The target is SsrA-binding protein from the Microgenomates group, the partner of tmRNA in rescuing stalled bacterial ribosomes.

Target sequence: MNIRNKKAFFDYTILERIEAGVSLTGAEVKSLKAGHAQLDGAFVRIIGSEAYLVNAQIFPFMYARPEGYEPRRTRKLLLHKKELLHLKSKIDGANLTLIPLCWYTKGPLVKLKIGLAQGRKQYEKRELKRRKDQKRELEREFRGKVK

Starting binder, a 94-residue helical minibinder: MKEKFEEVLERVAKVVEDNKRLQKLAKKVEKLVEEVNASDDALEIILEQAQKGIQNLLMDEDASFETISEMSEEDAEDLLEFLYERFSELKAEQ

This is the structural model for those sequences.
């Protein structure tokens, strides 16, 4: 099973990838293994010392009676403390975001790959400015040599 | 720069050669690439994003346009849709 966040692969520049566990109900695990989920529009938030998957949609499993079930409920991510501190420092320092990249299985377990990411338009803006500055610096160097 | 996109599209066309829908999409992208009037900087950024997309899809940081032959049809479709969207946006700005 591999449920990919298709739009994210091109809408973001992915800087780092980290495997996370997710706190799931048995019904949610069954839905995921059947491919009944989507990650479009989902993101990861770090609140205090914990990480959460927000707005990810897991459809109700066919035989479940999901009174009060919210397909887009916020779900706790299971990360090592070292990984969590690393991600938090990167987000705070560089104005980056965390996005889910794919659901997959690792043996009997459902895992989520998350990415530390920079938005496509933000990347384009920064890259265009960098090239403009680099071009200006080269022009300065040529003028200094020609005199 | 358009020549580099033509090389990418040729490689993608081989991956999807047995899929008529995706072949049609690849031809639409090829036509858009030919028709746009965009700066080299804008085109180079799209090419860099395409390469990062390939790395993301293959989960391989060393992946390049030469590794397109290793892509599934699903991955190739995602790449084609990205290029179609980007070049459609550029053409609409003309």
């Amino acid at each position: 099973m591999n449920i990919r966040n298709k739009k994210a692969f091109f809408d973001y520049t992915i800087l780092e990838r980290i495997e996370a566990g997710v706190s799931l109900t048995g019904a949610e695990v069954k839905s995921l293994k059947a491919g009944h989920a989507q990650l479009d529009g989902a993101f990861v938030r770090i609140i205090g010392s914990e990480a959460y998957l927000v707005n990810a949609q897991i459809f109700p499993f066919m035989y479940a009676r999901p009174e009060g079930y919210e397909p887009r409920r916020t779900r706790k991510l299971l990360l090592h403390k070292k990984e969590l501190l690393h991600l938090k420092s990167k987000i705070d320092g560089a104005n980056l975001t965390l996005i889910p990249l794919c659901w997959y299985t690792k043996g009997p377990l459902v895992k989520l790959k998350i990415g530390l990411a920079q938005g496509r338009k933000q990347y384009e803006k920064r890259e265009l400015k960098r090239r403009k500055d680099q071009k200006r610096e080269l022009e300065r160097e040529f003028r200094g040599k020609v005199k | 720069m358009k020549e580099k996109f033509e090389e990418v599209l040729e490689r993608v066309a081989k991956v999807v050669e047995d899929n008529k829908r995706l072949q049609k999409l690849a031809k639409k992208v090829e036509k858009l690439v030919e028709e746009v009037n965009a700066s080299d900087d804008a085109l180079e950024i799209i090419l860099e994003q395409a390469q990062k997309g390939i790395q993301n899809l293959l989960m391989d940081e060393d992946a390049s346009f030469e590794t397109i032959s290793e892509m599934s049809e699903e991955d190739a479709e995602d790449l084609l849709e990205f290029l179609y969207e980007r070049f459609s946006e550029l053409k609409a700005e003309q």

The site joins the target's N-terminal strands and short helix, from N2 to R17, with a helical stretch from R120 to K132. The binder meets it mainly through helices 3 and 5. All structures and binding changes here are computed predictions, not experimental observations. Each mutant is compared with the reference, the best design so far.

## Mutant 1: A50L

The binder's A50, in helix 3, grazes the target's F10. When you put A50L into the binder, predicted affinity holds. Leucine gets no better purchase on the ring, and the starting design remains the reference.

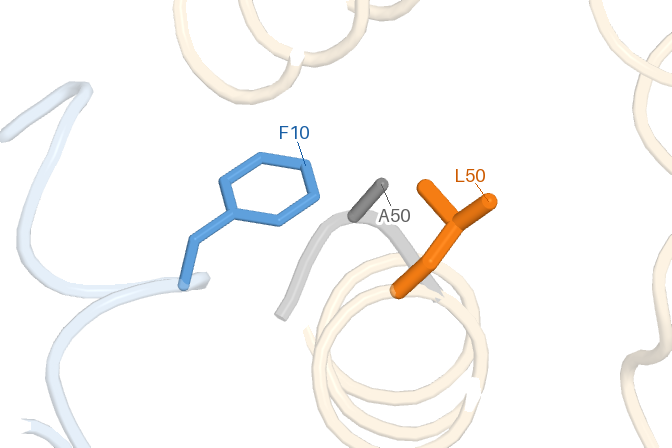
A50L beside F10, with the old side chain gray, the new one orange and target residues blue. Here and below, any dashes link polar atoms that lie close in one sampled model; some don't hold up in repeat predictions, and the text doesn't count them.

## Mutant 2: F82S

F82, in binder helix 5, packs against the target's F10. F82S leaves the binder about equally potent in the model and is not kept. Serine still touches F10, so a large ring seems unnecessary here.

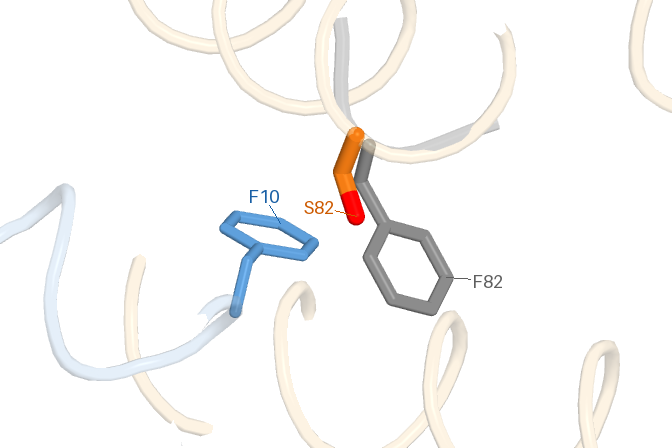
F82S and target F10, with the old binder laid onto the new pose.

## Mutant 3: N56I

N56, in binder helix 3, hydrogen-bonds to the target's R17 and F9 backbone, and rests against F9 and I14. N56I is a predicted loss for binding and is dropped. No reliable pose emerges, plausibly because isoleucine cannot make the amide's hydrogen bonds.

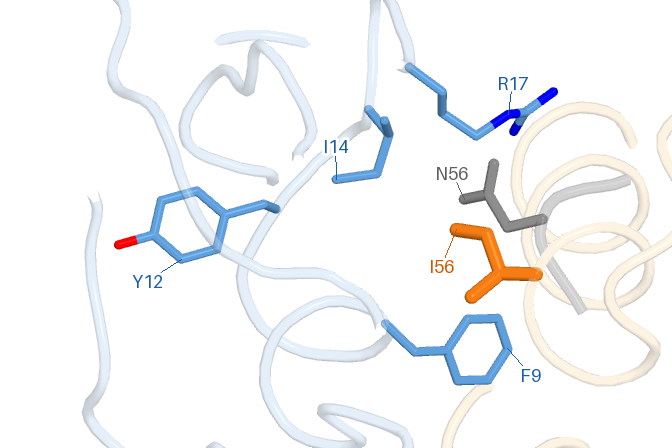
N56I with target F9, Y12, I14 and R17.

## Mutant 4: Q49K

Q49, in binder helix 3, lies against the target's Y123. With Q49K, the modelled hold on the target tightens greatly, and this becomes the reference. Lysine forms salt bridges with target D11 and E124, probably tying the two parts of the site together. The pose shifts, adding a hydrogen bond from binder N56 to the target's Y12 backbone and bringing binder M59 against target R17.

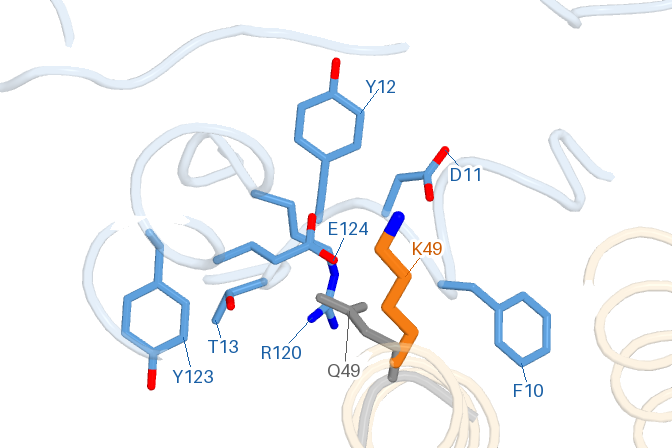
Q49K among target residues including D11, R120, Y123 and E124.

## Mutant 5: K49E

The binder's K49 now bridges target D11 and E124. When you put K49E in, predicted affinity falls steeply, so lysine stays. The model finds no convincing pose, as you might expect with a carboxylate facing two others.

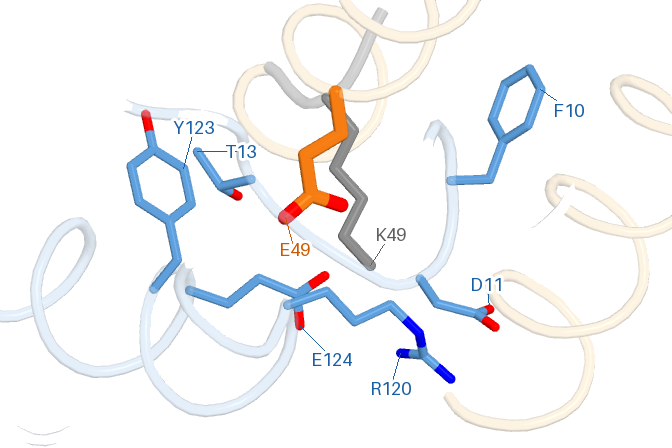
K49E among target residues including D11, R120 and E124.

## Mutant 6: M59E

M59, in the binder loop after helix 3, leans on the target's R17. M59E is predicted to render the binder more potent, and it joins the reference. Glutamate keeps the packing and adds a salt bridge to R17, which likely explains the gain.

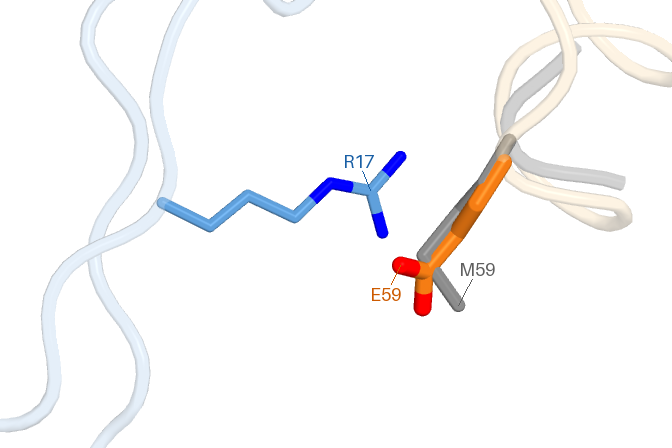
M59E beside target R17.

## Mutant 7: L57S

L57, in binder helix 3, packs against target R4, F9 and F10. L57S is a large predicted loss for binding and is discarded. Only a backbone hydrogen bond to R4 is left at this position, suggesting that the aromatic patch needs nonpolar cover here.

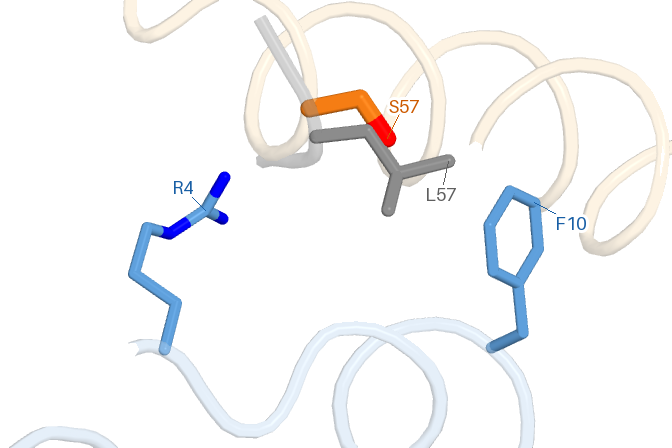
L57S with target R4 and F10, the old binder laid onto the new pose.

## Mutant 8: K52I and D78M

K52, in binder helix 3, touches target Y12 and T13, while D78, in helix 5, forms salt bridges with R4 and K6. With K52I and D78M, the computed hold tightens, and both enter the reference. I52 lies against the target's R120, and M78 spreads across R4, K6, F9 and F10. The added nonpolar packing may outweigh the lost salt bridges, though neither edit can be credited alone.

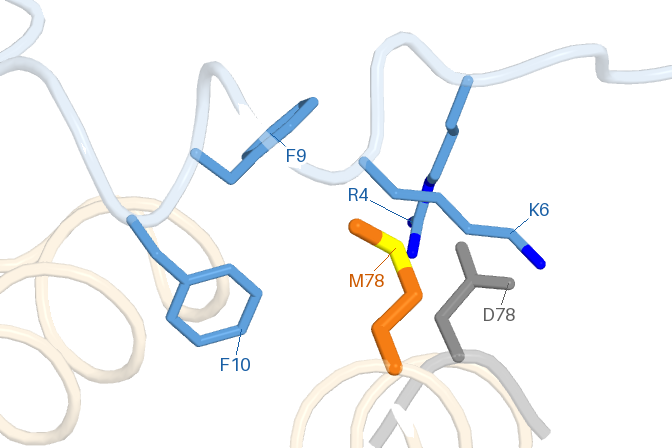
D78M with target R4, K6, F9 and F10.

## Mutant 9: A42Q and E70K

Neither A42, in binder helix 3, nor E70, in helix 4, steadily touches the target. When you put in A42Q and E70K, predicted affinity holds. The new side chains also stay clear, and neither is kept.

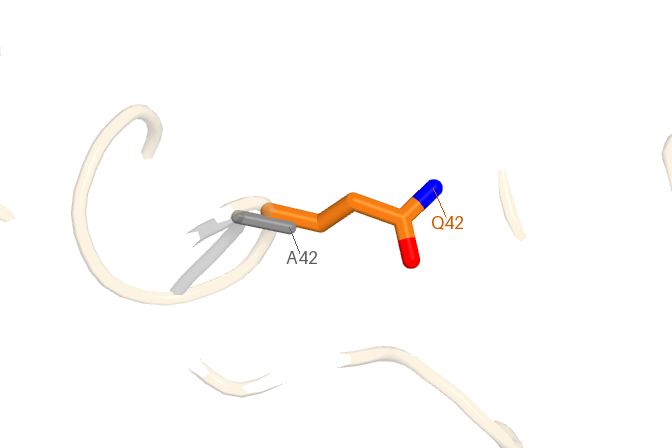
A42Q, with no target residue near enough to draw.

## Mutant 10: E44W and N56W

In binder helix 3, E44 pairs with target R131, and N56 hydrogen-bonds to the backbone of F9, Y12 and I14. E44W with N56W renders the binder far less potent in the model, and both are dropped. W44 merely rests on R131. The pose shifts, W56 moves toward target R4, N5, K6 and L101, and binder K49 loses its bridge to D11. Tryptophan probably cannot fit the asparagine's place, though E44W may contribute.

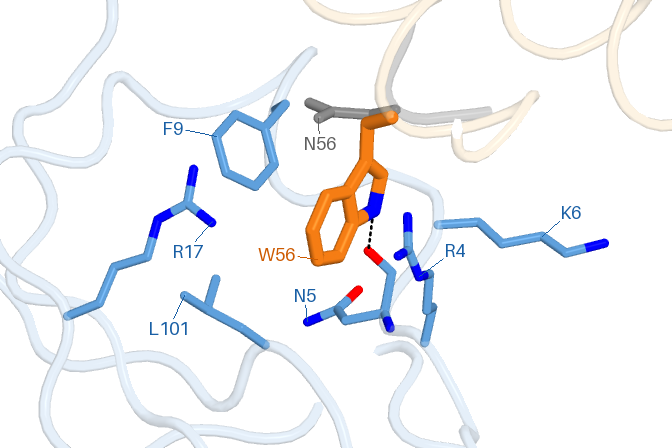
N56W with target R4, N5, K6, F9, R17 and L101, the old binder laid onto the new pose.

## Mutant 11: K20P

K20, in binder helix 2, has no lasting target contact. K20P is predicted to be binding-neutral and is not adopted. Proline makes no contact either, though it generally risks destabilizing a helix.

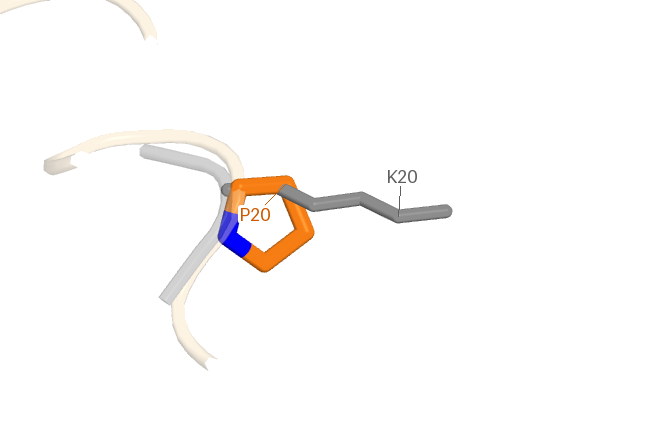
K20P, with no target residue in range.

## Mutant 12: L57M and E74S

The binder's L57 sits against target F9, and E74, in helix 5, against R4. With L57M and E74S, the modelled hold is essentially unchanged, so the reference stands. M57 covers F9 and F10, and S74 hydrogen-bonds to R4, although binder E59 loses its bridge to R17. Methionine seems to supply the nonpolar bulk that serine lacked at 57.

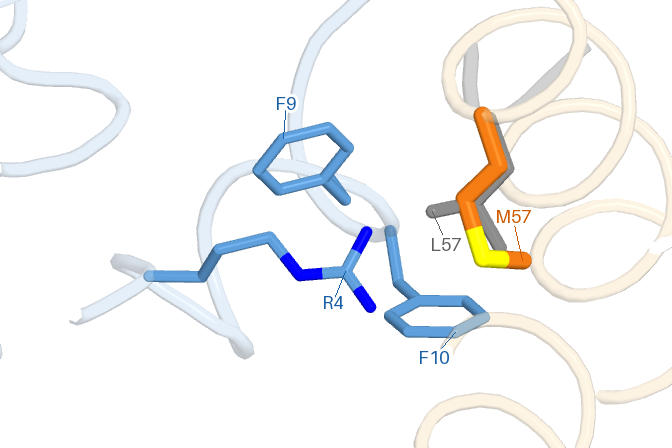
L57M with target R4, F9 and F10.

## Mutant 13: S64T and R86K

In the reference, neither the binder's loop residue S64 nor R86, in helix 5, keeps a target contact. When you put in S64T and R86K, computed affinity holds. Both conservative replacements remain off the interface and are left behind.

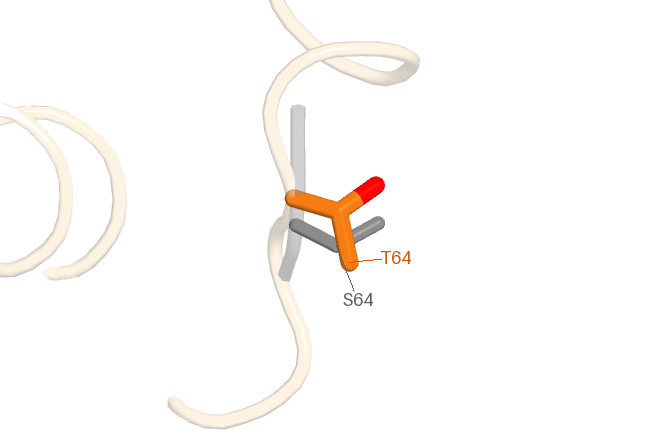
S64T, with no target residue close enough to show.

## Mutant 14: K49E and E81L

The binder's K49 bridges target D11 and E124 and lies along R120, while E81, in helix 5, pairs with K6. K49E with E81L is predicted to make the binder far less potent, and neither is kept. Again there is no trustworthy pose. K49E did this alone earlier, so we learn little about E81L.

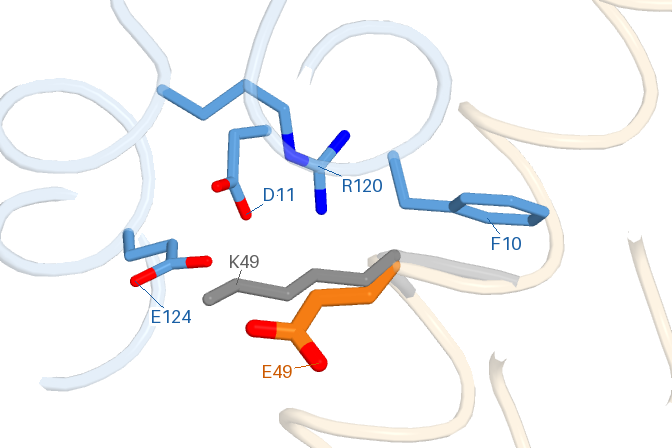
K49E with target F10, D11, R120 and E124, the mutant laid onto the earlier design's pose.

## Mutant 15: N56F

The binder's N56 hydrogen-bonds to the target backbone at F9, Y12 and I14. N56F is a large predicted loss for binding, so asparagine stays. The ring settles against target R4 and F9 in a shifted pose, and the bridge from binder K49 to D11 breaks. Like isoleucine and tryptophan, phenylalanine lacks the small amide that this stretch of backbone appears to need.

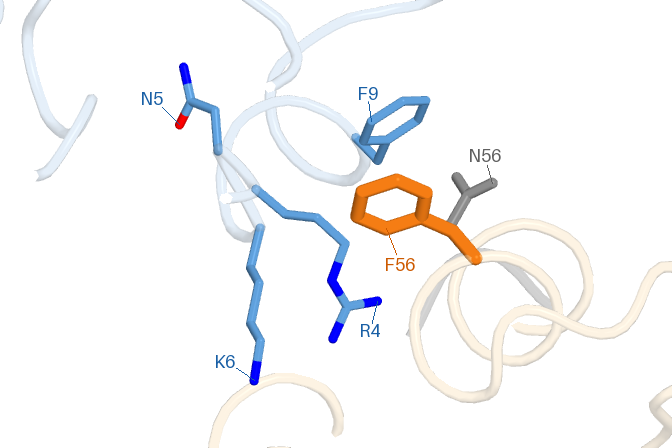
N56F with target R4, N5, K6 and F9, the old binder laid onto the new pose.

## Mutant 16: E34K and E93Q

E34, in binder helix 2, and E93, in helix 5, make no steady target contact. With E34K and E93Q, the predicted hold is about the same, and the reference is retained. Neither replacement engages the target, which probably makes their charge unimportant.

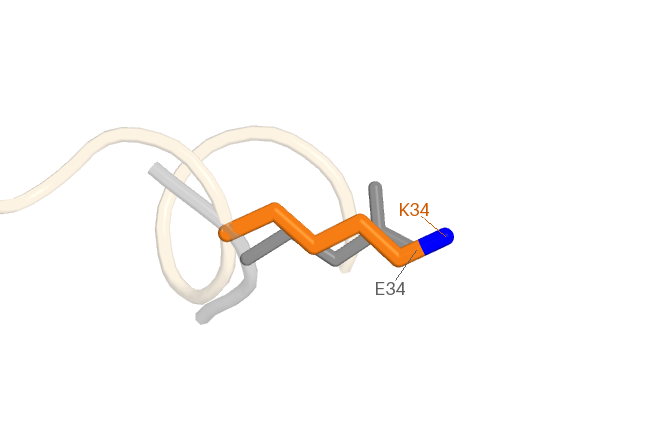
E34K, with no target residue nearby to draw.

## Mutant 17: D75E and M78I

In binder helix 5, D75 pairs with target R4, and M78 covers R4, K6, F9 and F10. When you put in D75E and M78I, predicted affinity falls, and both are rejected. E75 keeps the salt bridge, but I78 reaches only K6 and F10, and binder E59 loses its bridge to R17. Isoleucine's shorter, branched shape is a plausible cause, though the edits are not tested separately.

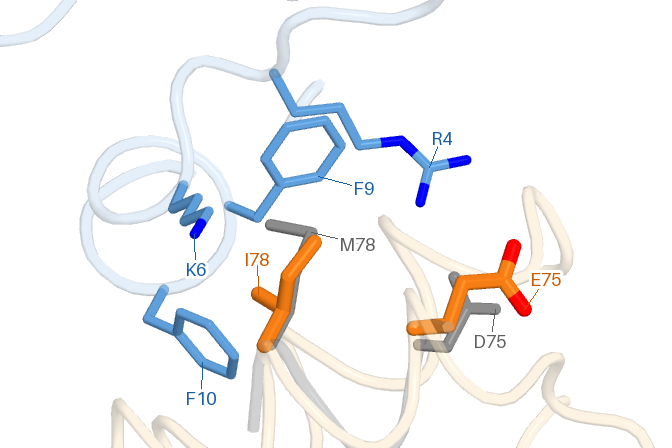
M78I and D75E with target R4, K6, F9 and F10.

## What the target wants

The best design is mutant 8, carrying Q49K, K52I, M59E and D78M. It is predicted to bind far better than the start, with a confidently modelled interface.

Final binder: MKEKFEEVLERVAKVVEDNKRLQKLAKKVEKLVEEVNASDDALEIILEKAQIGIQNLLEDEDASFETISEMSEEDAEMLLEFLYERFSELKAEQ

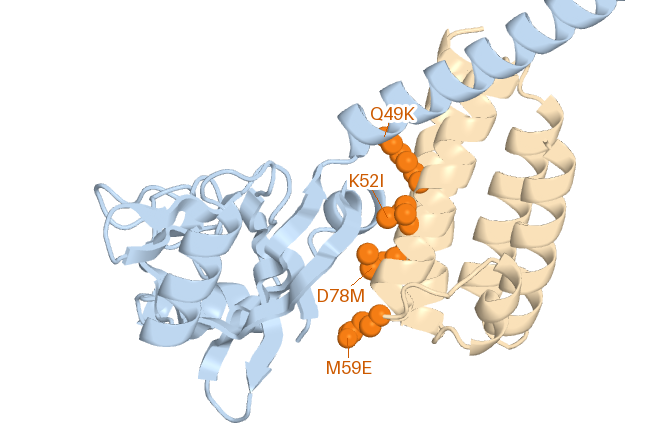
The final complex, with the target pale blue, the binder pale orange and the changed side chains as orange spheres.

The predictions favor lysine at binder position 49, between target D11 and E124, and asparagine at 56, bonded to the backbone of F9, Y12 and I14. Over the target's F9 and F10, they favor long nonpolar side chains: leucine or methionine at 57, and methionine at 78, which arrived together with I52 against R120. Around this core, glutamate at 59 suits the target's R17. Binder E44, D75 and E81 also pair with target R131, R4 and K6, but their individual worth is untested.

The predictions argue against an acid at 49, a hydrophobic replacement at 56 and a small polar residue at 57, and less firmly against isoleucine at 78. The edits tried at 50, at 82 and away from the interface make little predicted difference.